# Shaping an antibody against a Vibrio helix-turn-helix protein

The surface this antibody covers is mostly helical, with short loops, a mix of polar and oily side chains, and several lysines. It belongs to an HTH (helix-turn-helix) domain-containing protein from Vibrio, and the sequence here may be just one domain.

Target: MSNLFLSENRSQYLKSLFPELTDKQFNCLFYYSLGFPSEKIAKIVGCSNKTIRNQIQILKEKLSLHTSSDLRIIFLIRVITPREDHA

Starting antibody, heavy and light variable domains: VH: EVQLVQSGAEVKKPGESLKISCKGSGYNFTDDDIGWVRQMPGKGLEWMGVIDPSDSDARYSPSFQGQVTISADKSISTAYLQWSSLKASDTAMYYCARRRVSFPGFIPYHGMDVWGKGTTVTVSS VL: QSVLTQPPSASGTPGQRVTISCSGSSSNIGGNDVYWYQQLPGTAPKLFIYRNNKRPSGVPDRFSGSKSGTSASLAISGLRSEDEADYYCAAFDTSLIRLVFGTGTKVTVL

Computed backbone of the complex, before any changes:
Amino acid sequence: MSNLFLSENRSQYLKSLFPELTDKQFNCLFYYSLGFPSEKIAKIVGCSNKTIRNQIQILKEKLSLHTSSDLRIIFLIRVITPREDHA
Amino acid sequence: EVQLVQSGAEVKKPGESLKISCKGSGYNFTDDDIGWVRQMPGKGLEWMGVIDPSDSDARYSPSFQGQVTISADKSISTAYLQWSSLKASDTAMYYCARRRVSFPGFIPYHGMDVWGKGTTVTVSS
Amino acid sequence: QSVLTQPPSASGTPGQRVTISCSGSSSNIGGNDVYWYQQLPGTAPKLFIYRNNKRPSGVPDRFSGSKSGTSASLAISGLRSEDEADYYCAAFDTSLIRLVFGTGTKVTVL
């Protein structure tokens, strides 16, 4: 499990790509984007399945997405493309 | 500074109800969990349960399921531990503690990093 | 069943090195980070070690933690009289889906 995680510096960089999310919300997105189902994420984080399902719904709302699979797509896109500083 | 302030000592009789409180300050209360820990006189630390204040989802150790209620009011950054009918065996020190969920690095942080000073509950005839 | 087992006591004279073991399983220490708490008499526990071997600000560097397999250890080098306290290990247990505490070790400074 721990061998799937990044260093703190890399983790902070990845979080910076999602400024609209809290740390809690981003952690959920990160695990979900690794392919974990909500039940496994709940075990990793140490919370209920309901809490993770609620977080996934919040993620879709905050990122203006319709489906849960879109979460993985936006995660990938932001990771592989540089952030733009232009308005 | 991150602080958890617990309500004062309680002296009760068996059968009475009790609700003790734990108020968080210095951080976003809904970002992290509040855990409750019992320490009976001269004994070790016992994990009772935990609550996520953002959705009030509580989980309990089997030993405490049905014996206590853990709740939170996020509008005043406060968590509660509650008994409907106290027993003499409930005499103990009760701590609240923050379980960091929002730790950077994505490695799950499960520790309790900030503790309240405790609430002594004495239940005697 | 106690999930994390510690020796009930440990002792040393000032300046000595004292170690405290914490024995667990694959469902807790084997897969998860270890935390150590100091509890001075009459006070709340205080986090002394997190993520196996890291110290929060304000914790002296004579306290160090380590982990190997399903066991962990807290070492106190240069033992001082103010180190006399109860010490608890803790780890998340993936089977129980909660933090579990060790049985506690009373450190006495002779």
């Amino acid at each position: 499990m721990s061998n799937l995680f990044l260093s703190e510096n890399r983790s902070q960089y990845l979080k910076s790509l999602f400024p609209e999310l809290t740390d809690k919300q981003f952690n959920c997105l990160f695990y979900y984007s690794l392919g974990f189902p909500s039940e496994k994420i709940a075990k990793i984080v140490g919370c209920s399945n309901k809490t993770i399902r609620n977080q996934i719904q919040i993620l879709k709302e905050k990122l203006s997405l319709h489906t849960s699979s879109d979460l993985r797509i936006i995660f990938l896109i932001r990771v592989i493309t540089p952030r733009e500083d232009h308005a | 500074e991150v602080q958890l302030v617990q309500s004062g000592a309680e002296v009760k009789k068996p059968g009475e109800s009790l609700k003790i409180s734990c108020k968080g300050s210095g951080y976003n209360f809904t970002d992290d969990d509040i855990g409750w820990v019992r320490q009976m006189p001269g004994k070790g630390l016992e994990w009772m349960g935990v609550i996520d204040p953002s959705d009030s989802d509580a989980r309990y150790s089997p030993s405490f399921q049905g014996q206590v209620t853990i709740s939170a009011d996020k509008s005043i950054s406060t968590a509660y531990l509650q008994w409907s009918s106290l027993k003499a065996s409930d005499t103990a020190m009760y701590y609240c503690a923050r379980r960091r969920v929002s730790f950077p690095g994505f490695i799950p942080y499960h520790g309790m990093d900030v503790w309240g000073k405790g609430t002594t509950v004495t239940v005697s005839s | 069943q106690s999930v994390l087992t510690q020796p009930p006591s440990a002792s040393g004279t000032p300046g000595q090195r004292v170690t405290i073991s914490c024995s667990g399983s694959s469902s807790n220490i084997g897969g998860n980070d270890v935390y150590w708490y100091q509890q001075l008499p009459g006070t709340a526990p205080k986090l002394f070690i997190y993520r196996n071997n890291k110290r929060p600000s304000g914790v002296p560097d004579r306290f160090s933690g380590s982990k190997s397999g399903t066991s962990a250890s807290l070492a106190i080098s240069g033992l001082r009289s103010e180190d006399e306290a109860d010490y608890y290990c803790a780890a998340f247990d993936t089977s129980l889906i909660r933090l579990v505490f060790g049985t506690g070790t009373k450190v006495t400074v002779l």

Every structure here is a computer model, and every binding effect is predicted from those models rather than measured. Numbering runs sequentially along each chain. Antibody residues are marked heavy or light, and all others are the target's. Each candidate edits the baseline, the best design so far.

## 1. What do aromatic rings do at heavy 59 and 102?

The edits are heavy arginine 59 to tyrosine in CDR-H2 and heavy serine 102 to phenylalanine in CDR-H3. The starting antibody has no reliable placement, so their old contacts are unknown.

The candidate is predicted to bind more tightly and becomes the baseline. Heavy Tyr59 lies against Gly46 and Cys47, and the heavy Phe102 backbone hydrogen-bonds to Asn27. A flat ring plausibly suits that small-residue loop, but neither edit can take sole credit.

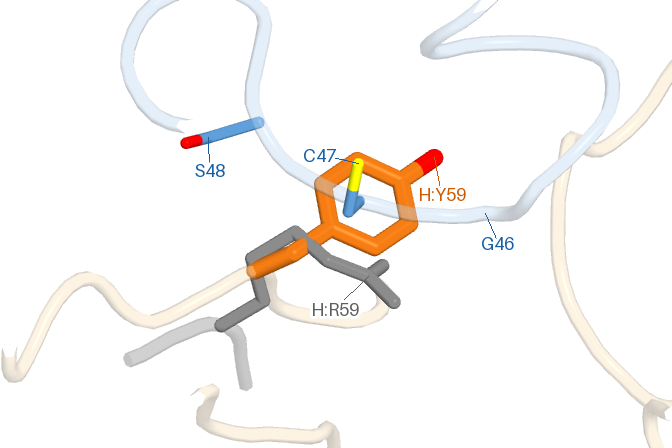
Heavy arginine 59 to tyrosine beside Gly46, Cys47 and Ser48, with the old side chain gray, the new one orange and the target blue. The close-ups each come from a single predicted structure, whose polar contacts are dashed; a bond that most other predictions lack is treated as absent in the text.

## 2. How does glutamine fare at heavy 52?

Heavy aspartate 52 to glutamine replaces a CDR-H2 residue that forms a salt bridge with Lys24 and touches Thr51.

Predicted binding is far weaker, and the model cannot place the antibody reliably. Glutamine is neutral and longer, so both charge pairing and fit may suffer.

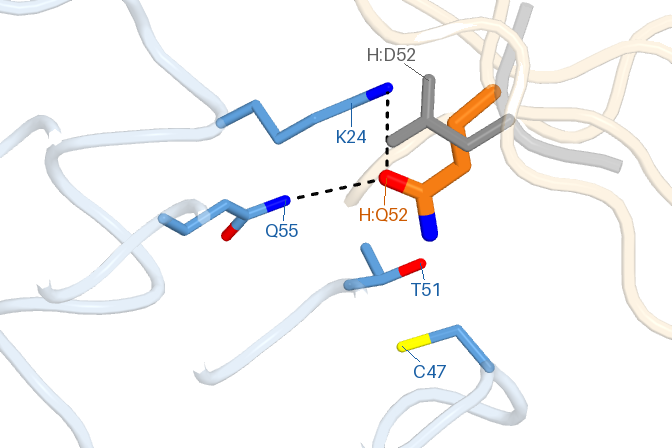
Heavy aspartate 52 to glutamine near Lys24 and Thr51.

## 3. What about threonines at heavy 31 and 107?

Heavy aspartate 31 to threonine, in CDR-H1, comes with heavy isoleucine 107 to threonine, in CDR-H3. The old residues only graze Lys24 and Tyr31, respectively.

Predicted binding hardly changes, so the baseline stays. Heavy Thr31 still brushes Lys24, and heavy Thr107 meets Phe5. That gain may be offset by lost hydrogen bonds from the heavy Thr30 backbone to Lys24 and from heavy Asp57 to Ser48.

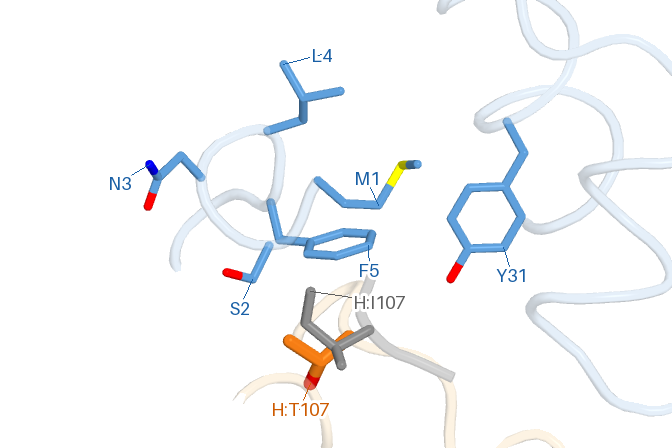
Heavy isoleucine 107 to threonine near Phe5 and Tyr31.

## 4. How does tryptophan fare at light 97?

Light isoleucine 97 to tryptophan enlarges a CDR-L3 residue resting against Lys43.

This candidate is predicted to bind much more weakly, with no dependable docking. Isoleucine probably suits the lysine's hydrocarbon stem, where a double ring may be too bulky.

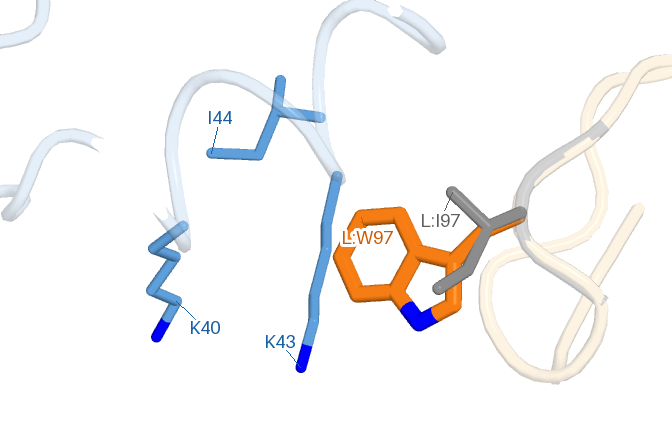
Light isoleucine 97 to tryptophan near Lys43 and Ile44, overlaid on the baseline's pose.

## 5. What happens when CDR-L1 changes?

The edits are light glycine 31 to lysine and light asparagine 32 to leucine. Neither old residue touches the target consistently.

Binding is predicted to stay about level, and the edits are dropped. The new residues also lack steady contacts, which may explain the indifference. Elsewhere, heavy Gly105 loses its hydrogen bond to Ser11, and heavy Phe106 leaves Ser11 and Phe26, without evident cost.

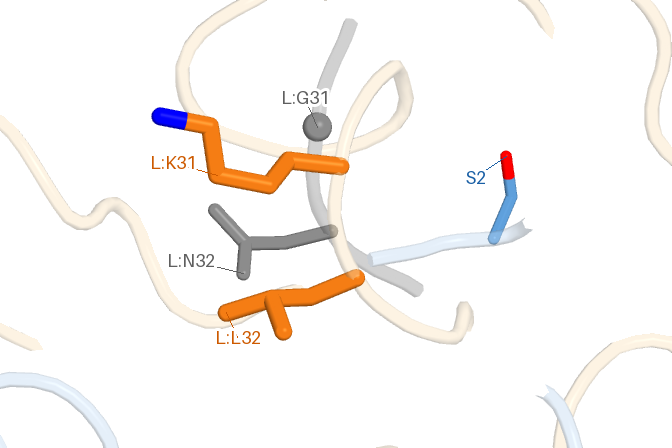
Light glycine 31 to lysine and asparagine 32 to leucine, shown with Ser2.

## 6. What does leucine do at light 92?

Light phenylalanine 92 to leucine changes a CDR-L3 residue lying against Gly46.

The antibody is predicted to bind far more weakly, and its position becomes uncertain. Glycine leaves the backbone exposed, and a flat ring probably covers it better than a branched chain.

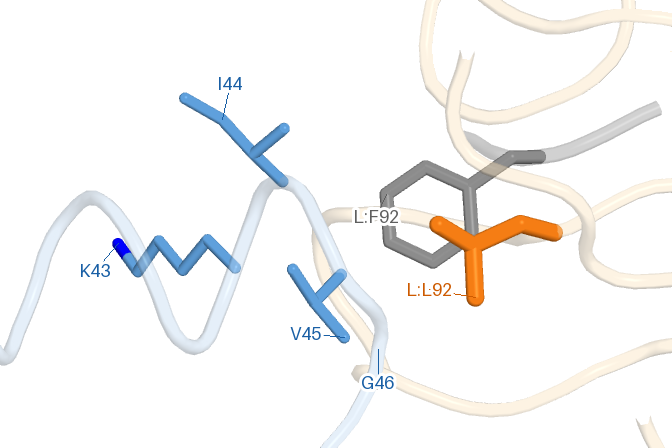
Light phenylalanine 92 to leucine near Val45 and Gly46.

## 7. What comes of swapping like charges?

Heavy aspartate 33 to glutamate joins heavy arginine 99 to lysine. The CDR-H1 aspartate skims Lys24, while the CDR-H3 arginine hydrogen-bonds to the backbone of Val45 and Gly46.

Weaker binding is predicted, without a trustworthy placement. Both charges survive, so geometry probably matters. Lysine lacks arginine's forked hydrogen-bond donor, though the longer glutamate could also be responsible.

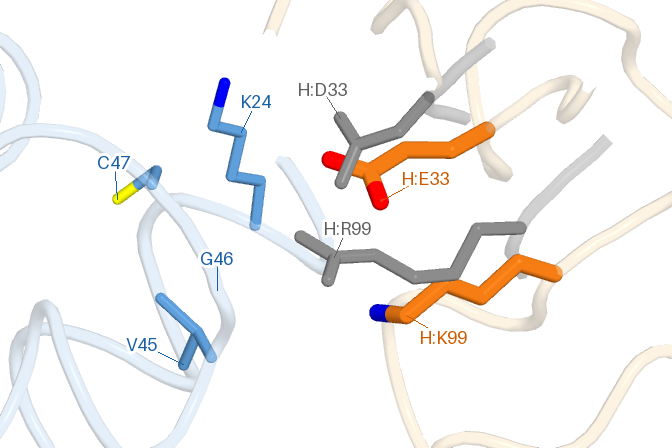
Heavy arginine 99 to lysine and aspartate 33 to glutamate near Lys24, Val45 and Gly46.

## 8. How do oily residues fare at heavy 99 and 105?

Heavy arginine 99 to valine accompanies heavy glycine 105 to methionine, both in CDR-H3. The arginine bonds to the Val45 and Gly46 backbone, and the glycine's backbone bonds to Ser11.

Predicted binding falls sharply, leaving no settled arrangement. Valine's side chain cannot hydrogen-bond, and methionine may crowd the loop. Either could explain the loss.

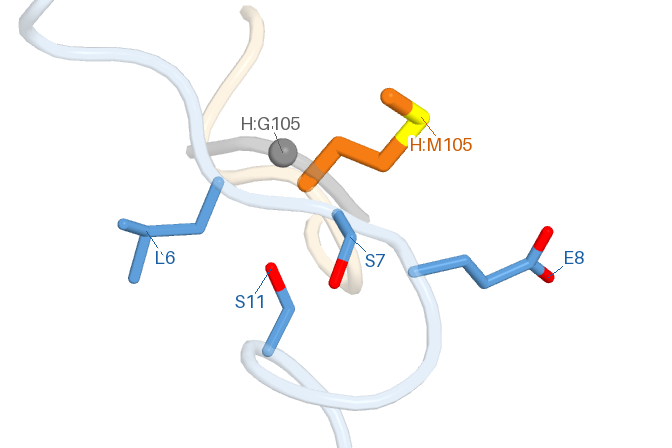
Heavy glycine 105 to methionine near Leu6 and Ser11.

## 9. What does leucine do at heavy 110?

Heavy histidine 110 to leucine replaces a CDR-H3 residue that hydrogen-bonds to the Ile44 backbone.

Much weaker binding is predicted, and the docking is unresolved. Leucine offers that backbone no polar partner, a likely cause.

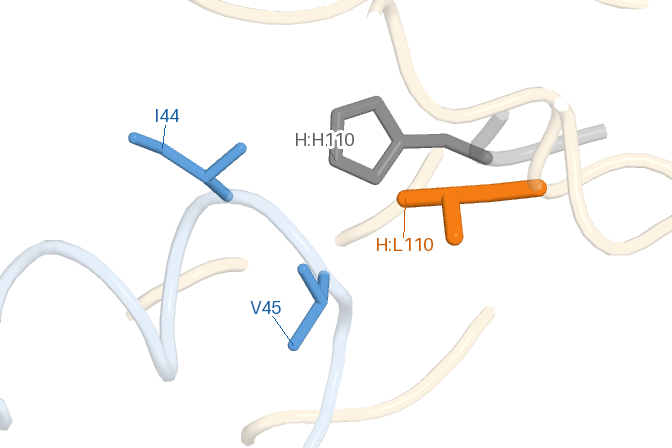
Heavy histidine 110 to leucine near Ile44 and Val45.

## 10. How does histidine fare at heavy 106?

Heavy phenylalanine 106 to histidine alters a CDR-H3 ring nestled among Leu6, Ser11, Leu14, Phe26 and Phe30. Its backbone hydrogen-bonds to Tyr31.

The candidate is predicted to bind more tightly and takes over as baseline. Histidine keeps the Tyr31 bond and trades the packing for a hydrogen bond to the Leu6 backbone. That bond may help, though the contacts don't fully explain the gain.

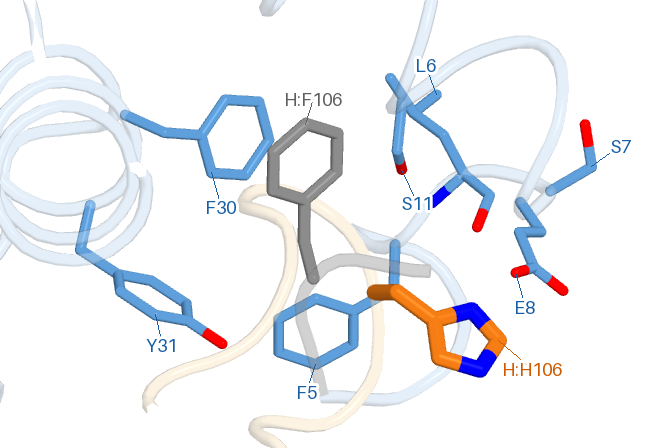
Heavy phenylalanine 106 to histidine near Leu6, Ser11, Phe30 and Tyr31.

## 11. What happens at heavy 54 and 55?

In CDR-H2, the edits are heavy serine 54 to valine and heavy aspartate 55 to serine. The old serine has no lasting contact, and the aspartate hydrogen-bonds to Thr51 and Asn54.

Tighter binding is predicted, so both edits enter the baseline. Heavy Val54 brushes Asn54 and Ile58, heavy Ser55 sits against Asn54, and heavy His106 gains contact with Phe5. A less polar loop may shed water more easily, but the edits' contributions cannot be separated.

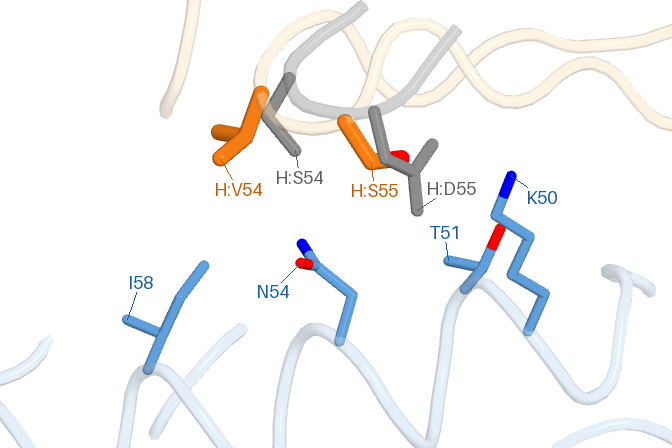
Heavy aspartate 55 to serine and serine 54 to valine near Thr51, Asn54 and Ile58.

## 12. What if heavy 99 grows while light 92 shrinks?

Heavy arginine 99 to tryptophan is paired with light phenylalanine 92 to valine. Both old residues engage Val45 and Gly46, the arginine through hydrogen bonds and the ring through packing.

The pair is predicted to bind far more weakly, with no credible placement. Disturbing both partners of the same loop probably costs its grip.

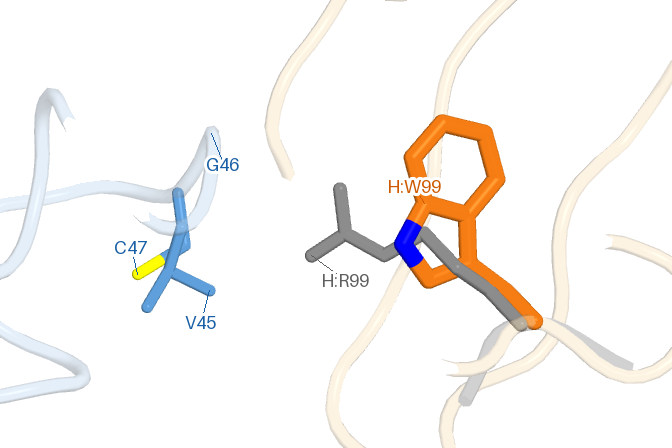
Heavy arginine 99 to tryptophan near Val45 and Gly46, overlaid on the baseline's pose.

## 13. How do different rings fare at heavy 102 and 106?

Heavy phenylalanine 102 to tyrosine comes with heavy histidine 106 to phenylalanine. The old phenylalanine touches Asp23, while the histidine contacts Leu4 and Phe5 and bonds through its backbone to Tyr31.

Predicted binding is essentially unchanged, and the baseline stands. Heavy Tyr102 stays against Asp23, and heavy Phe106 regains its earlier packing while keeping the Tyr31 bond. Either ring seems workable at heavy 106, so histidine's advantage may depend on its neighbors.

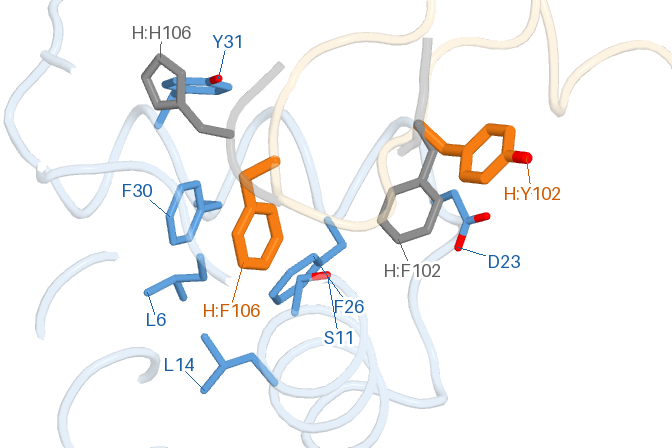
Heavy histidine 106 to phenylalanine and phenylalanine 102 to tyrosine near Asp23, Phe26 and Tyr31, with the baseline overlaid on the candidate's pose.

## 14. What do glutamate at heavy 52 and valine at heavy 99 do?

Heavy aspartate 52 to glutamate joins heavy arginine 99 to valine. The aspartate pairs with Lys24 and touches Thr51, and the arginine bonds to the Val45 and Gly46 backbone.

The result is a steep drop in predicted binding and an uncertain orientation. Glutamate may be too long despite its charge, but losing the arginine could be explanation enough.

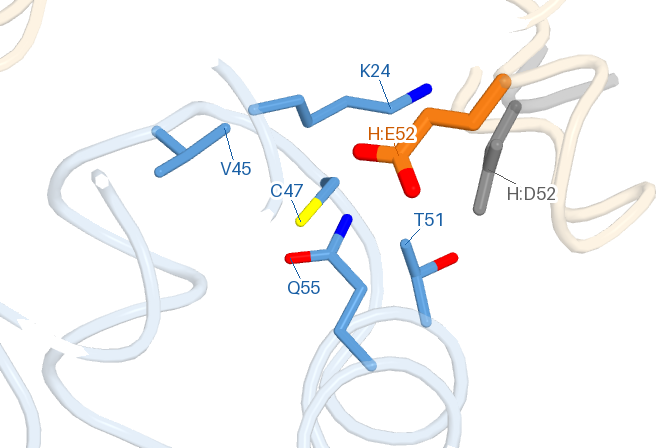
Heavy aspartate 52 to glutamate near Lys24 and Thr51, overlaid on the baseline's pose.

## 15. How does lysine fare at heavy 107?

Heavy isoleucine 107 to lysine changes a residue that now leans on Phe5.

This edit is predicted to bind more tightly and joins the baseline. Lysine keeps the Phe5 contact, perhaps through its long stem. Heavy Pro104 now reaches Phe26, heavy Pro108 reaches Phe5, and heavy His106 exchanges Phe5 for Glu8. The gain may come from the whole loop resettling.

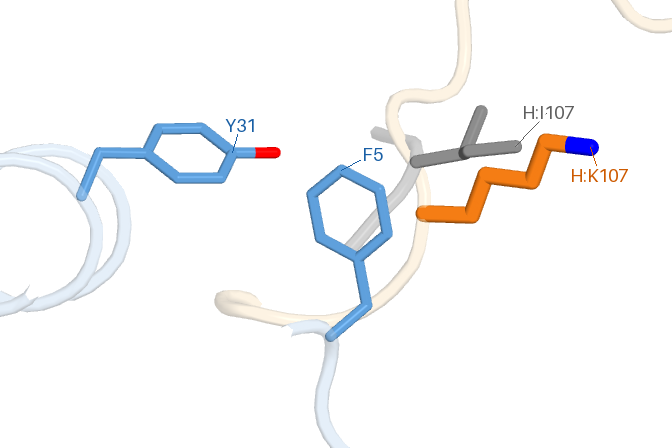
Heavy isoleucine 107 to lysine near Phe5 and Tyr31.

## 16. What does valine alone do at light 92?

Light phenylalanine 92 to valine replaces the ring over Gly46, this time as a single edit.

Binding is predicted to be much weaker, with no firm placement. As with leucine, an oily side chain seems insufficient without the ring's breadth.

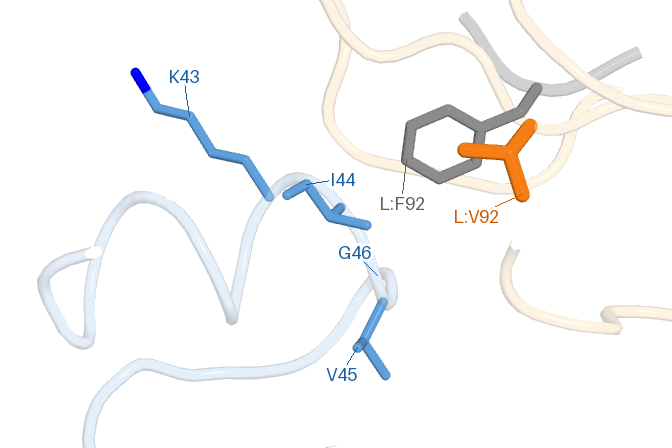
Light phenylalanine 92 to valine near Val45 and Gly46.

## 17. What does alanine do at heavy 108?

Heavy proline 108 to alanine changes a CDR-H3 residue touching Phe5 and Ile44.

The candidate is predicted to bind more weakly and is set aside. Alanine makes no steady contact. Although heavy His106 regains Phe5, heavy Phe103 loses Glu8, and heavy Pro104 loses Lys15 and Asp23. Proline probably both fills space and holds the loop's shape.

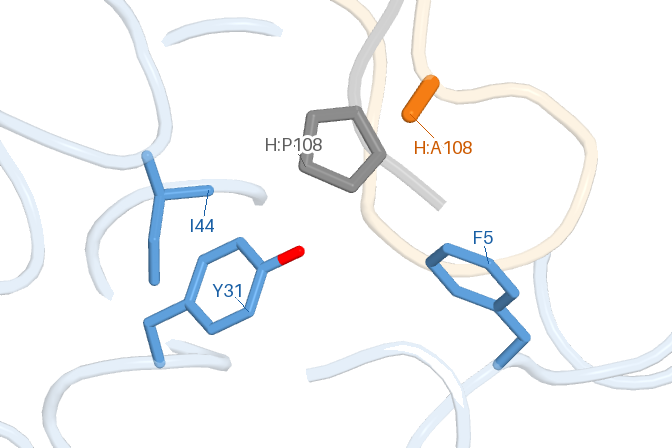
Heavy proline 108 to alanine near Phe5, Tyr31 and Ile44.

## What does this target want from a binder?

The best design is candidate 15, carrying heavy Val54, Ser55, Tyr59, Phe102, His106 and Lys107. It has a confidently modelled interface and is predicted to bind far more tightly than the start.

Final design: VH: EVQLVQSGAEVKKPGESLKISCKGSGYNFTDDDIGWVRQMPGKGLEWMGVIDPVSSDAYYSPSFQGQVTISADKSISTAYLQWSSLKASDTAMYYCARRRVFFPGHKPYHGMDVWGKGTTVTVSS VL: QSVLTQPPSASGTPGQRVTISCSGSSSNIGGNDVYWYQQLPGTAPKLFIYRNNKRPSGVPDRFSGSKSGTSASLAISGLRSEDEADYYCAAFDTSLIRLVFGTGTKVTVL

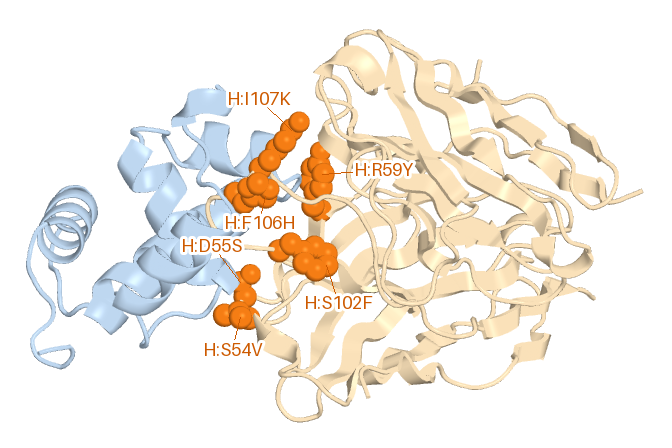
The final complex, with the target pale blue, the antibody pale orange and side chains that differ from the start as orange spheres.

The predictions favor a close fit from Lys43 to Cys47. That means flat rings at light Phe92 and heavy Tyr59, a moderately sized oily residue at light Ile97, and hydrogen bonds to the target backbone from heavy Arg99 and His110. Heavy Arg99 is only ever edited alongside another residue, so its importance is less certain.

They also favor short acids facing the target's lysines. Heavy Asp33 and Asp52 pair with Lys24, and heavy Asp57 with Lys50. In CDR-H3, the backbones of heavy Pro104, Gly105 and His106 hydrogen-bond to Ser11, Leu6, Asn27 and Tyr31, while heavy Lys107 and Pro108 cover Phe5.

The edits to avoid, by these predictions, are those that remove the ring at light 92 or the proline at heavy 108, put tryptophan at light 97, neutralize heavy 52, or replace the backbone-binding side chains with oily ones.